The target is an SCP2 domain-containing protein from an Anaerolineaceae bacterium.

Target sequence: MTDFNTLINSLPGMVDAEDIKDLNGRIQFNLTGQGGGEWGVVLDDGKVSVNQGVMTQPQLTVKTSTEIAEKLLSGKVNPMMAFMTGKIKVSGDMALGMKLFNLLKQ

Starting minibinder sequence: MDEDDRREIEEGLDFFEIMAAYRNGTPEEREKAFEKALKGATPEEIEDYRELHRLLRNEADNADPREIFQFMAAFGVVMLLALLFRKALRRLRS

Computed backbone of the complex, before any changes:
């Protein structure tokens, strides 16, 4: 079983600042089920910080279960299908979402 | 870049193209985007694309462009997060 708290808290040290240097935003993650929790993630000019709990005024909120998150991480479920079938829910500022997607396209 | 990551990005771009065709395209453009995504798709992927196509067609009569835009944006977030978390997981395990 993936330790999601350890995984999410490792993001500040794992993400190359050059990869995300144009990203700014406040993202809330909510995982239901065993091993789940709530984390706020702040992207600020190439820096990532993580705080446990519910942040004030998130721009994007992502909700899923630990079961689905496990399958996504292991490649056992396609992210497209998880989103289409409602297993991942995303709400908030969709302009931020489009910026994130455009970085994947380059 | 991992080949699995590249494959997922390509699938995401196909999905994005299908959604864009439903937002701004003609019926012919919609069918063309769907046919492109089917090329090389596994049986499971074909079922997934077929379900997406049916969902979007059913919404087209009453579709709000804002809903399709929200769908596209949410998909982008999910794809990016999946790639970032997999990268982080690989690094923790190496």
């Amino acid at each position: 079983m993936t330790d999601f708290n350890t995984l999410i808290n490792s993001l500040p040290g794992m993400v190359d600042a050059e990869d995300i240097k144009d990203l700014n935003g406040r993202i809330q993650f909510n995982l239901t089920g065993q091993g789940g929790g709530e984390w706020g993630v702040v992207l600020d000019d190439g820096k990532v910080s993580v705080n446990q709990g519910v942040m004030t005024q998130p721009q994007l909120t992502v909700k899923t279960s630990t079961e689905i998150a496990e399958k996504l991480l292991s490649g056992k479920v396609n992210p497209m299908m998880a989103f289409m079938t409602g297993k991942i829910k995303v709400s908030g500022d969709m302009a931020l979402g489009m910026k994130l997607f455009n970085l994947l396209k380059q | 870049m991992d080949e699995d990551d590249r494959r997922e990005i390509e699938e995401g771009l196909d999905f994005f193209e299908i959604m864009a065709a439903y937002r701004n395209g003609t019926p012919e453009e919609r069918e063309k985007a769907f046919e492109k995504a089917l090329k090389g798709a596994t049986p499971e992927e074909i079922e997934d694309y077929r379900e997406l196509h049916r969902l979007l067609r059913n919404e087209a009569d009453n579709a709000d462009p804002r809903e399709i835009f929200q769908f596209m944006a949410a998909f982008g977030v999910v794809m990016l997060l999946a790639l970032l978390f997999r990268k982080a997981l690989r690094r923790l395990r190496s």

All structures and binding changes here were predicted by computation, and none was checked by experiment.

The first step, G76I, replaced a glycine in the binder's helix 4 that only grazed target Phe101 and Leu104. Predicted affinity stayed about the same, and the starting design remained the running best. The isoleucine lay against target Met98 and Phe101, but binder Phe75 lost its hold on Phe101, so the swap may simply have traded contacts.

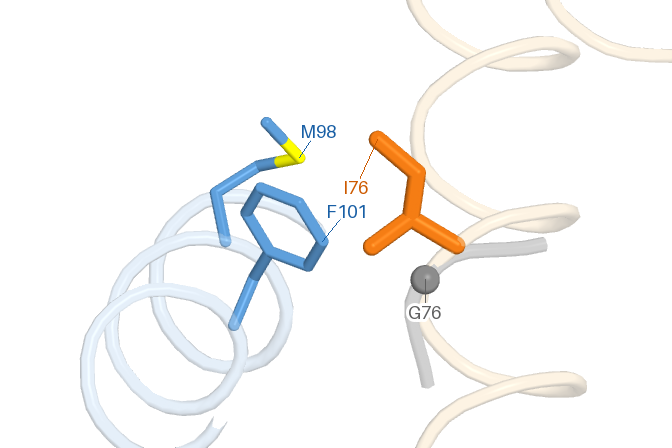
G76I beside target Met98 and Phe101, with the old side chain gray, the new one orange and target residues blue. Only one of the repeated predictions is pictured each time, with dashes for its possible hydrogen bonds; some don't hold up in repeat predictions, and the text doesn't count them.

Next came A74Q, at a helix 4 alanine resting against target Phe83 and Val90. The modelled interface was essentially no better or worse, and the swap was set aside. Glutamine kept both partners, reached target Met94 and hydrogen-bonded to the Val90 backbone. The cost of burying a polar amide may have offset those gains.

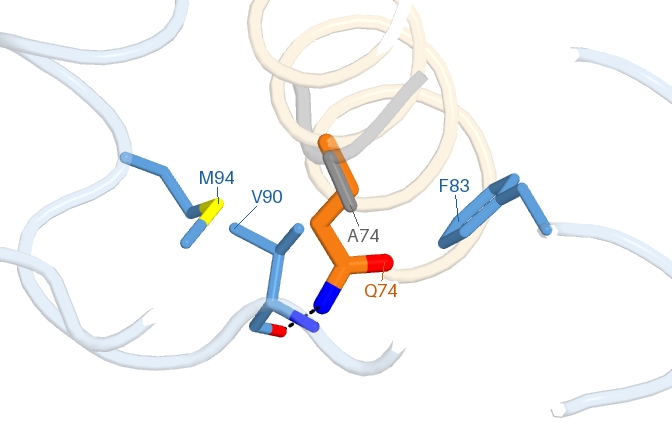
A74Q with target Phe83, Val90 and Met94.

R93L changed an arginine at the end of helix 4 that brushed target Thr2. Expected affinity hardly moved, so the arginine stayed. Leucine found no lasting partner on the target, suggesting that this position contributes little.

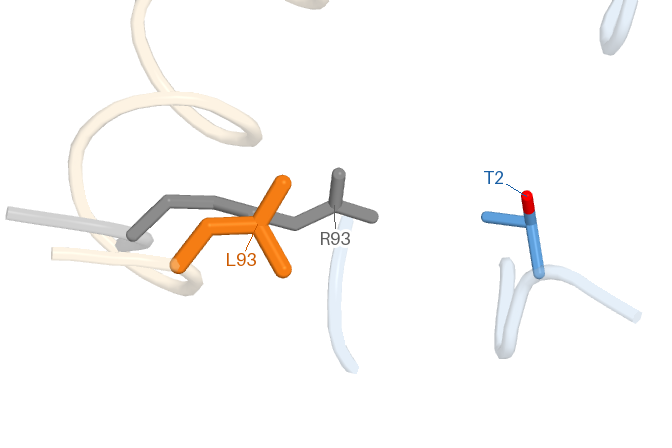
R93L near target Thr2.

F16K/F71Y altered two binder phenylalanines: Phe16 in helix 1, which touched target Met98 and Phe101, and Phe71 in helix 4, which touched target Phe83 and Met84. The pair was expected to reduce affinity and was dropped. The binder could no longer be placed reliably on the target. A charge and a hydroxyl might each be unwelcome among these greasy side chains, but their effects could not be separated.

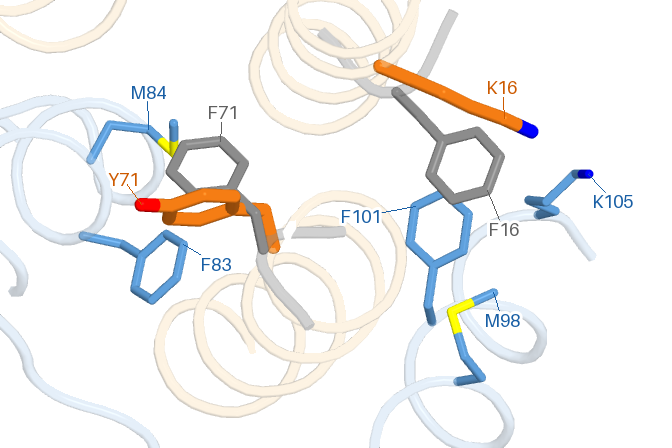
F16K/F71Y with target Phe83, Met84, Met98, Phe101 and Lys105.

The next step was F15G/F75M/F85E/A88D. Binder Phe15 had lain against target Met80 and Met84, and binder Phe75 against target Met80 and Phe101. Farther along helix 4, Phe85 sat among target Leu7, Ile8, Leu11, Phe29 and Leu73, while Ala88 met target Met14. The modelled interface deteriorated, and none of the swaps was kept. The binding arrangement became uncertain, plausibly because three aromatic rings were removed and two acids introduced at hydrophobic sites.

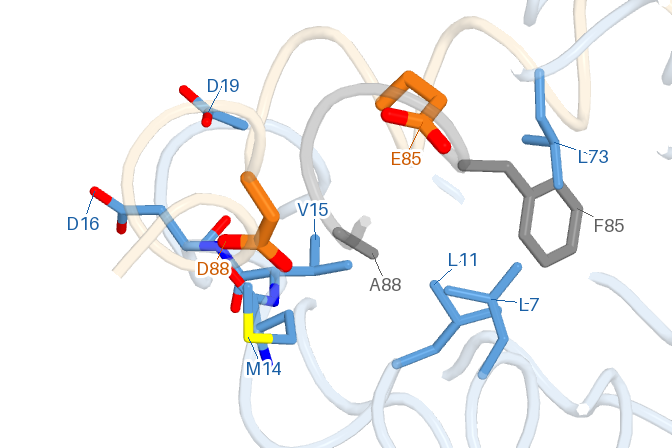
F85E/A88D, overlaid on the earlier design's pose, with target Leu7, Leu11, Met14, Val15, Asp16, Asp19 and Leu73.

V77H exchanged a helix 4 valine that nestled against target Leu60 and Gly97. Predicted affinity fell, and valine was retained. This swap alone left the binder without a dependable placement. Histidine is larger and more polar than valine, and probably suited this tight, nonpolar spot poorly.

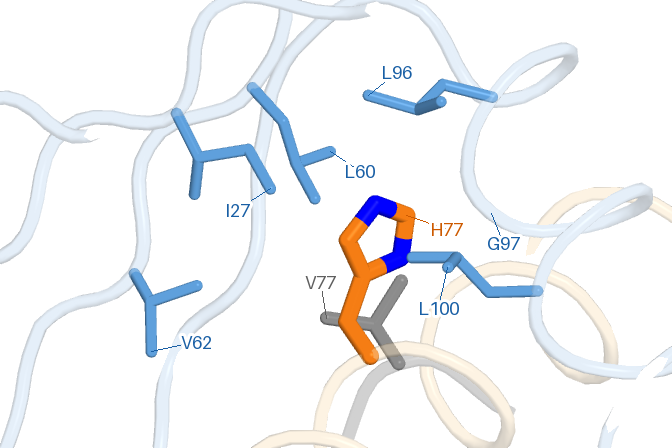
V77H among target Ile27, Leu60, Val62, Leu96, Gly97 and Leu100.

In F16Y/V78I/M79V/K87L, binder Phe16, the neighbour of target Met98 and Phe101, changed along with three helix 4 residues. Of these, Val78 touched target Pro79, Phe83 and Ile88, Met79 touched target Pro79, and Lys87 formed a salt bridge with target Asp19. The combination was expected to reduce affinity and went no further. No trustworthy pose emerged to explain why. Leucine cannot make the salt bridge, though any of the swaps could have contributed.

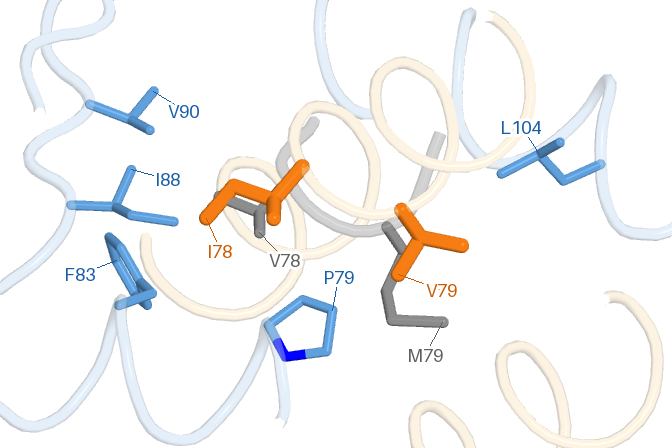
V78I/M79V with target Pro79, Phe83, Ile88, Val90 and Leu104.

L80V shortened a helix 4 leucine lying against target Leu100 and Leu104. The modelled interface held about level, leaving the running best unchanged. Valine reached both target leucines, so this site appeared to tolerate a smaller hydrophobic side chain.

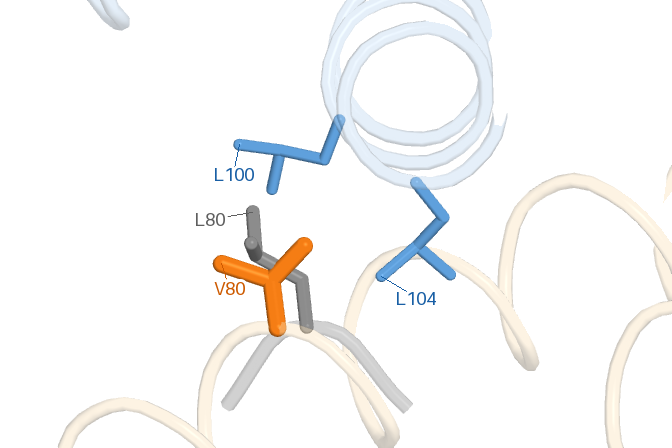
L80V beside target Leu100 and Leu104.

F16M returned to the helix 1 ring that contacted target Met98 and Phe101. This swap was expected to enhance affinity, and the variant became the running best. Methionine kept both partners. Elsewhere, binder Phe75 shifted from target Phe101 to Phe83, and binder Leu80 and Leu84 picked up target Leu103 and Val15, respectively. A flexible but still hydrophobic side chain may have let helix 4 settle more comfortably.

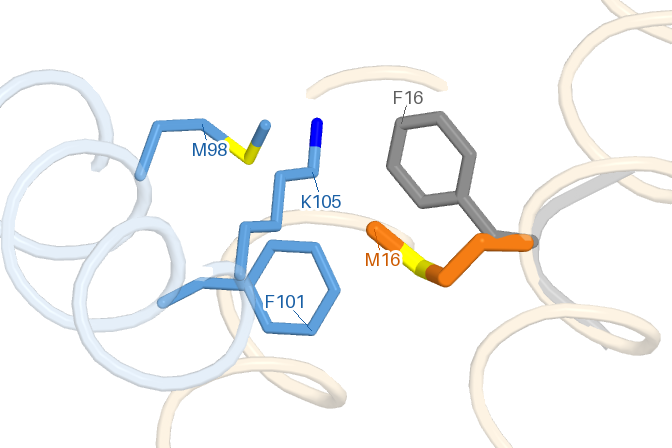
F16M with target Met98, Phe101 and Lys105.

On that background came E8D/A74Q. Glu8 in binder helix 1 had touched target Pro79, while binder Ala74 now met target Phe83, Val90 and Met94. The modelled interface improved, and both swaps were carried forward. Aspartate stayed against Pro79, and glutamine kept Phe83 and Val90 while again hydrogen-bonding to the Val90 backbone. Since A74Q alone had been neutral in the starting design, the shorter acid may have mattered, although the background had also changed.

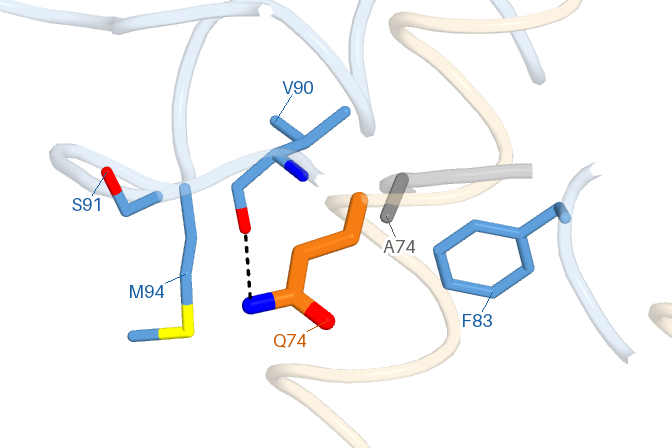
A74Q with target Phe83, Val90, Ser91 and Met94.

D8F put an aromatic ring in place of the binder's new aspartate beside target Pro79. Predicted affinity dropped sharply, and Asp8 stayed. Phenylalanine still touched Pro79, but binder Phe75 and Met79 both lost that proline, and binder Arg86 lost its hydrogen bond to the backbone of target Leu72. The bulky ring may have nudged this part of the target away from helix 4.

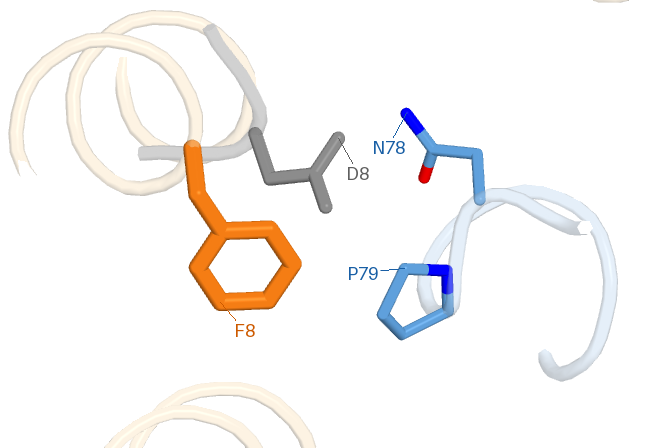
D8F beside target Asn78 and Pro79.

A73G/A82I changed two helix 4 alanines, the first against target Met94 and Met98, the second just within reach of target Pro79. The modelled interface deteriorated, so the pair was discarded. Isoleucine engaged target Leu72 and Pro79, but glycine only skimmed its neighbours, and binder Phe75 and Val78 lost target Phe83. Glycine's missing methyl group and poor helix-forming tendency offer one explanation, though neither swap was tested alone.

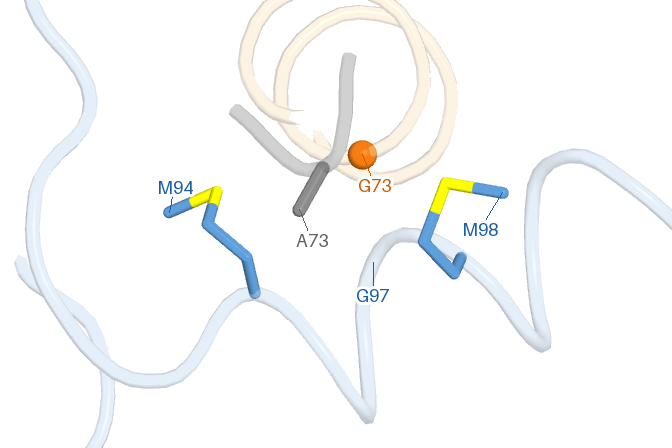
A73G with target Met94, Gly97 and Met98.

D48A/V78I followed. Asp48 in binder helix 3 had hydrogen-bonded to target Asn78 and touched Met80 and Met81, while binder Val78 met target Pro79, Phe83 and Ile88. Little change in affinity was expected, and the running best stood. Alanine kept the methionines but gave up the hydrogen bond, and isoleucine exchanged target Pro79 for Val90. The effects may have been small or may have cancelled.

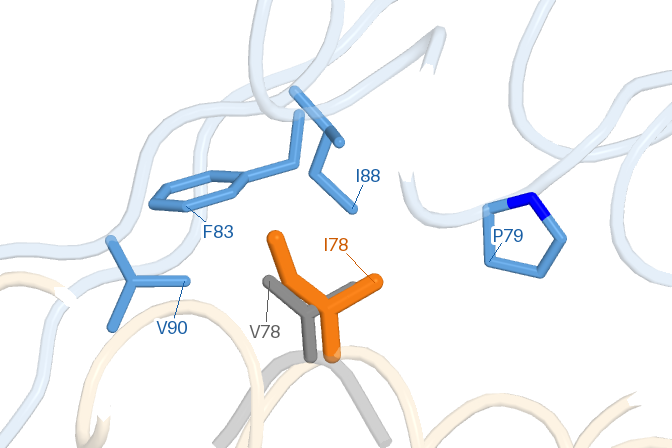
V78I with target Pro79, Phe83, Ile88 and Val90.

D4S replaced an aspartate early in helix 1 that made only glancing contact with target Gly75. It was expected to reduce affinity and was not adopted. Serine had no persistent target partner, and distant contacts slipped, including binder Leu52 with target Met84, while others formed. The contacts did not clearly explain the decline.

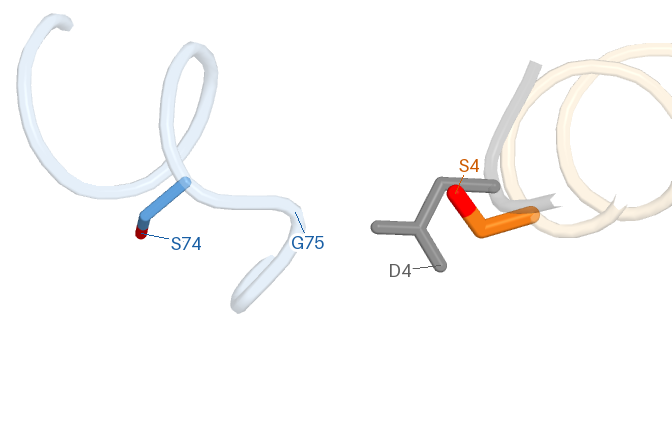
D4S near target Ser74 and Gly75.

Another step combined L52F/F69M/A73K/A88M. Binder Leu52 had touched target Met84, binder Phe69 target Met98, and binder Ala73 both Met94 and Met98. Binder Ala88 sat at the fringe of target Leu7, Ser10, Leu11 and Met14. The modelled interface deteriorated badly, and the set was rejected. The new Met88 made firm contact with that patch and Phe52 kept its partner, but binder Met69 disengaged and Lys73 retained only target Met94. Lost packing around target Met98 and a long, charged side chain nearby were plausible causes.

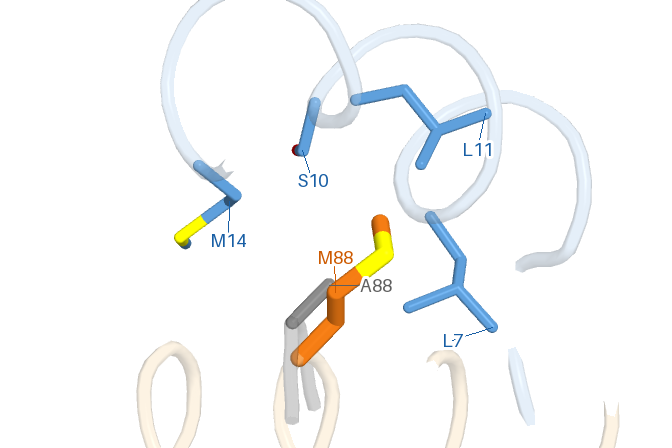
A88M with target Leu7, Ser10, Leu11 and Met14.

D8E restored the original glutamate where binder Asp8 met target Pro79. Affinity was predicted to decline, so aspartate remained. Glutamate still touched the proline, but binder Lys87 lost its salt bridges to target Asp16 and Asp19. Because binder Gln74 was still present, this step isolated the benefit of Asp8. With both glutamate and phenylalanine faring worse, a short side chain seemed to matter here.

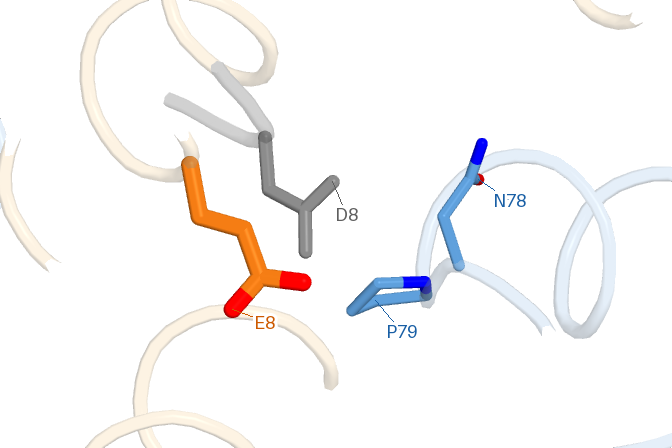
D8E beside target Asn78 and Pro79.

M16Y/F69Y/V78I/A82I spanned helices 1 and 4. Binder Met16 had rested on target Phe101 and binder Phe69 on target Met98. Binder Val78 met target Pro79, Phe83 and Ile88, and binder Ala82 scarcely reached Pro79. Together the swaps were expected to enhance affinity, and all four entered the running best. The tyrosines kept their predecessors' partners, Ile78 traded target Pro79 for Val90, and Ile82 settled against target Leu72 and Pro79. Binder Arg7 and Arg86 also gained hydrogen bonds to the target backbone at Gly75 and Leu73, respectively. Fuller packing by the neighbouring isoleucines may have helped, but no single swap could be credited. Tyr16, Ile78 and Ile82 had each appeared in an unsuccessful combination, so context probably mattered.

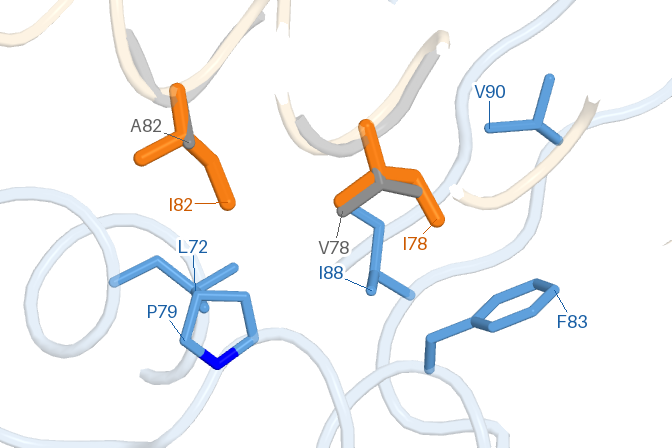
V78I/A82I with target Leu72, Pro79, Phe83, Ile88 and Val90.

L80H revisited the helix 4 leucine, which by then contacted target Leu23 and Leu100. The modelled interface deteriorated, and leucine kept its place. Histidine touched target Leu100 and Leu104, while binder Gln74 lost its hydrogen bond to target Val90. As valine had been tolerated earlier, the likely trouble was a polar ring among leucines.

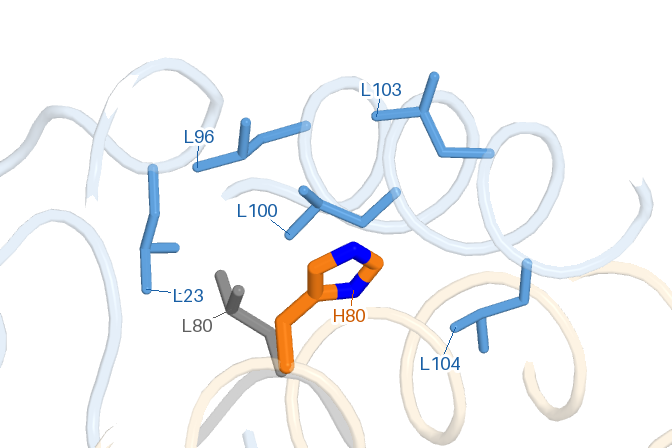
L80H among target Leu23, Leu96, Leu100, Leu103 and Leu104.

F71M replaced the helix 4 phenylalanine lying against target Phe83 and Met84. With this swap the modelled interface improved, giving a new running best. Methionine held both partners, and binder Phe15 gained contact with target Phe83. The slimmer, more flexible chain may have left room for those rings to meet.

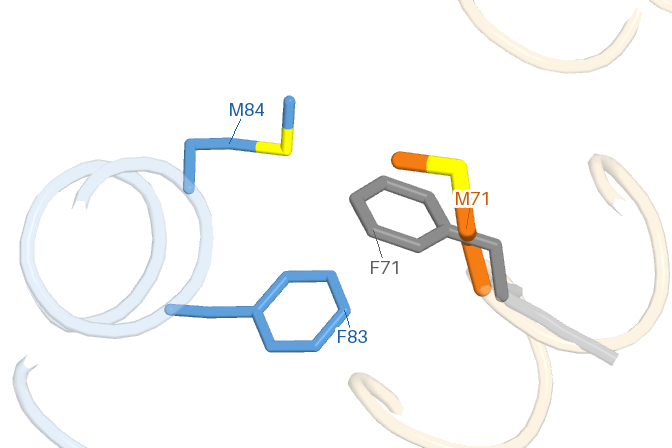
F71M beside target Phe83 and Met84.

That variant was the best overall. It differed from the start by E8D/F16Y/F69Y/F71M/A74Q/V78I/A82I, which together were expected to enhance affinity greatly.

Final sequence: MDEDDRRDIEEGLDFYEIMAAYRNGTPEEREKAFEKALKGATPEEIEDYRELHRLLRNEADNADPREIYQMMAQFGVIMLLILLFRKALRRLRS

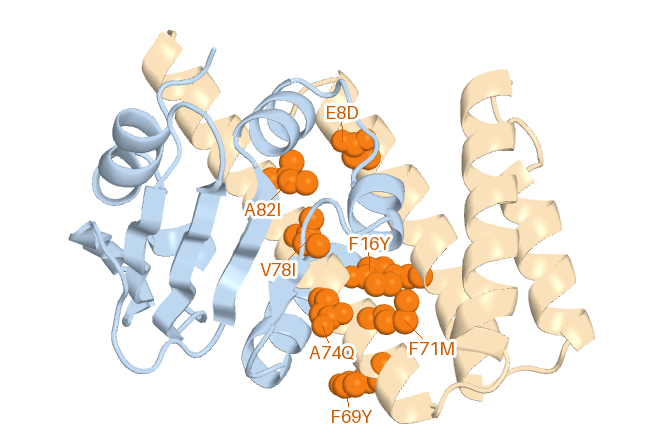
The whole final complex, with the target pale blue, the binder pale orange and side chains that differ from the start as orange spheres.

Against this target, the predictions favored a long hydrophobic face on binder helix 4. Val77 lay against target Leu60 and Gly97, Leu80 against target Leu100, and Phe85 among target Leu7, Ile8, Leu11 and Phe29. Binder Phe75, Ile78 and Ile82 covered the region around target Pro79 and Phe83, and methionine was preferred to phenylalanine at binder position 71. From helix 1, Phe15 covered target Met80, Phe83 and Met84, while position 16 met target Phe101 with methionine or, in the right company, tyrosine.

The favored design also had polar support: a short aspartate at binder position 8, hydrogen bonds from Arg7, Gln74 and Arg86 to the target backbone, and salt bridges from Lys87 to target Asp16 and Asp19. The clearest things to avoid in the binder were histidine at 77 or 80, larger side chains at 8, and serine in place of Asp4. Less directly, the combined swaps argued for keeping Ala73 and for keeping charges off positions 16, 85 and 88.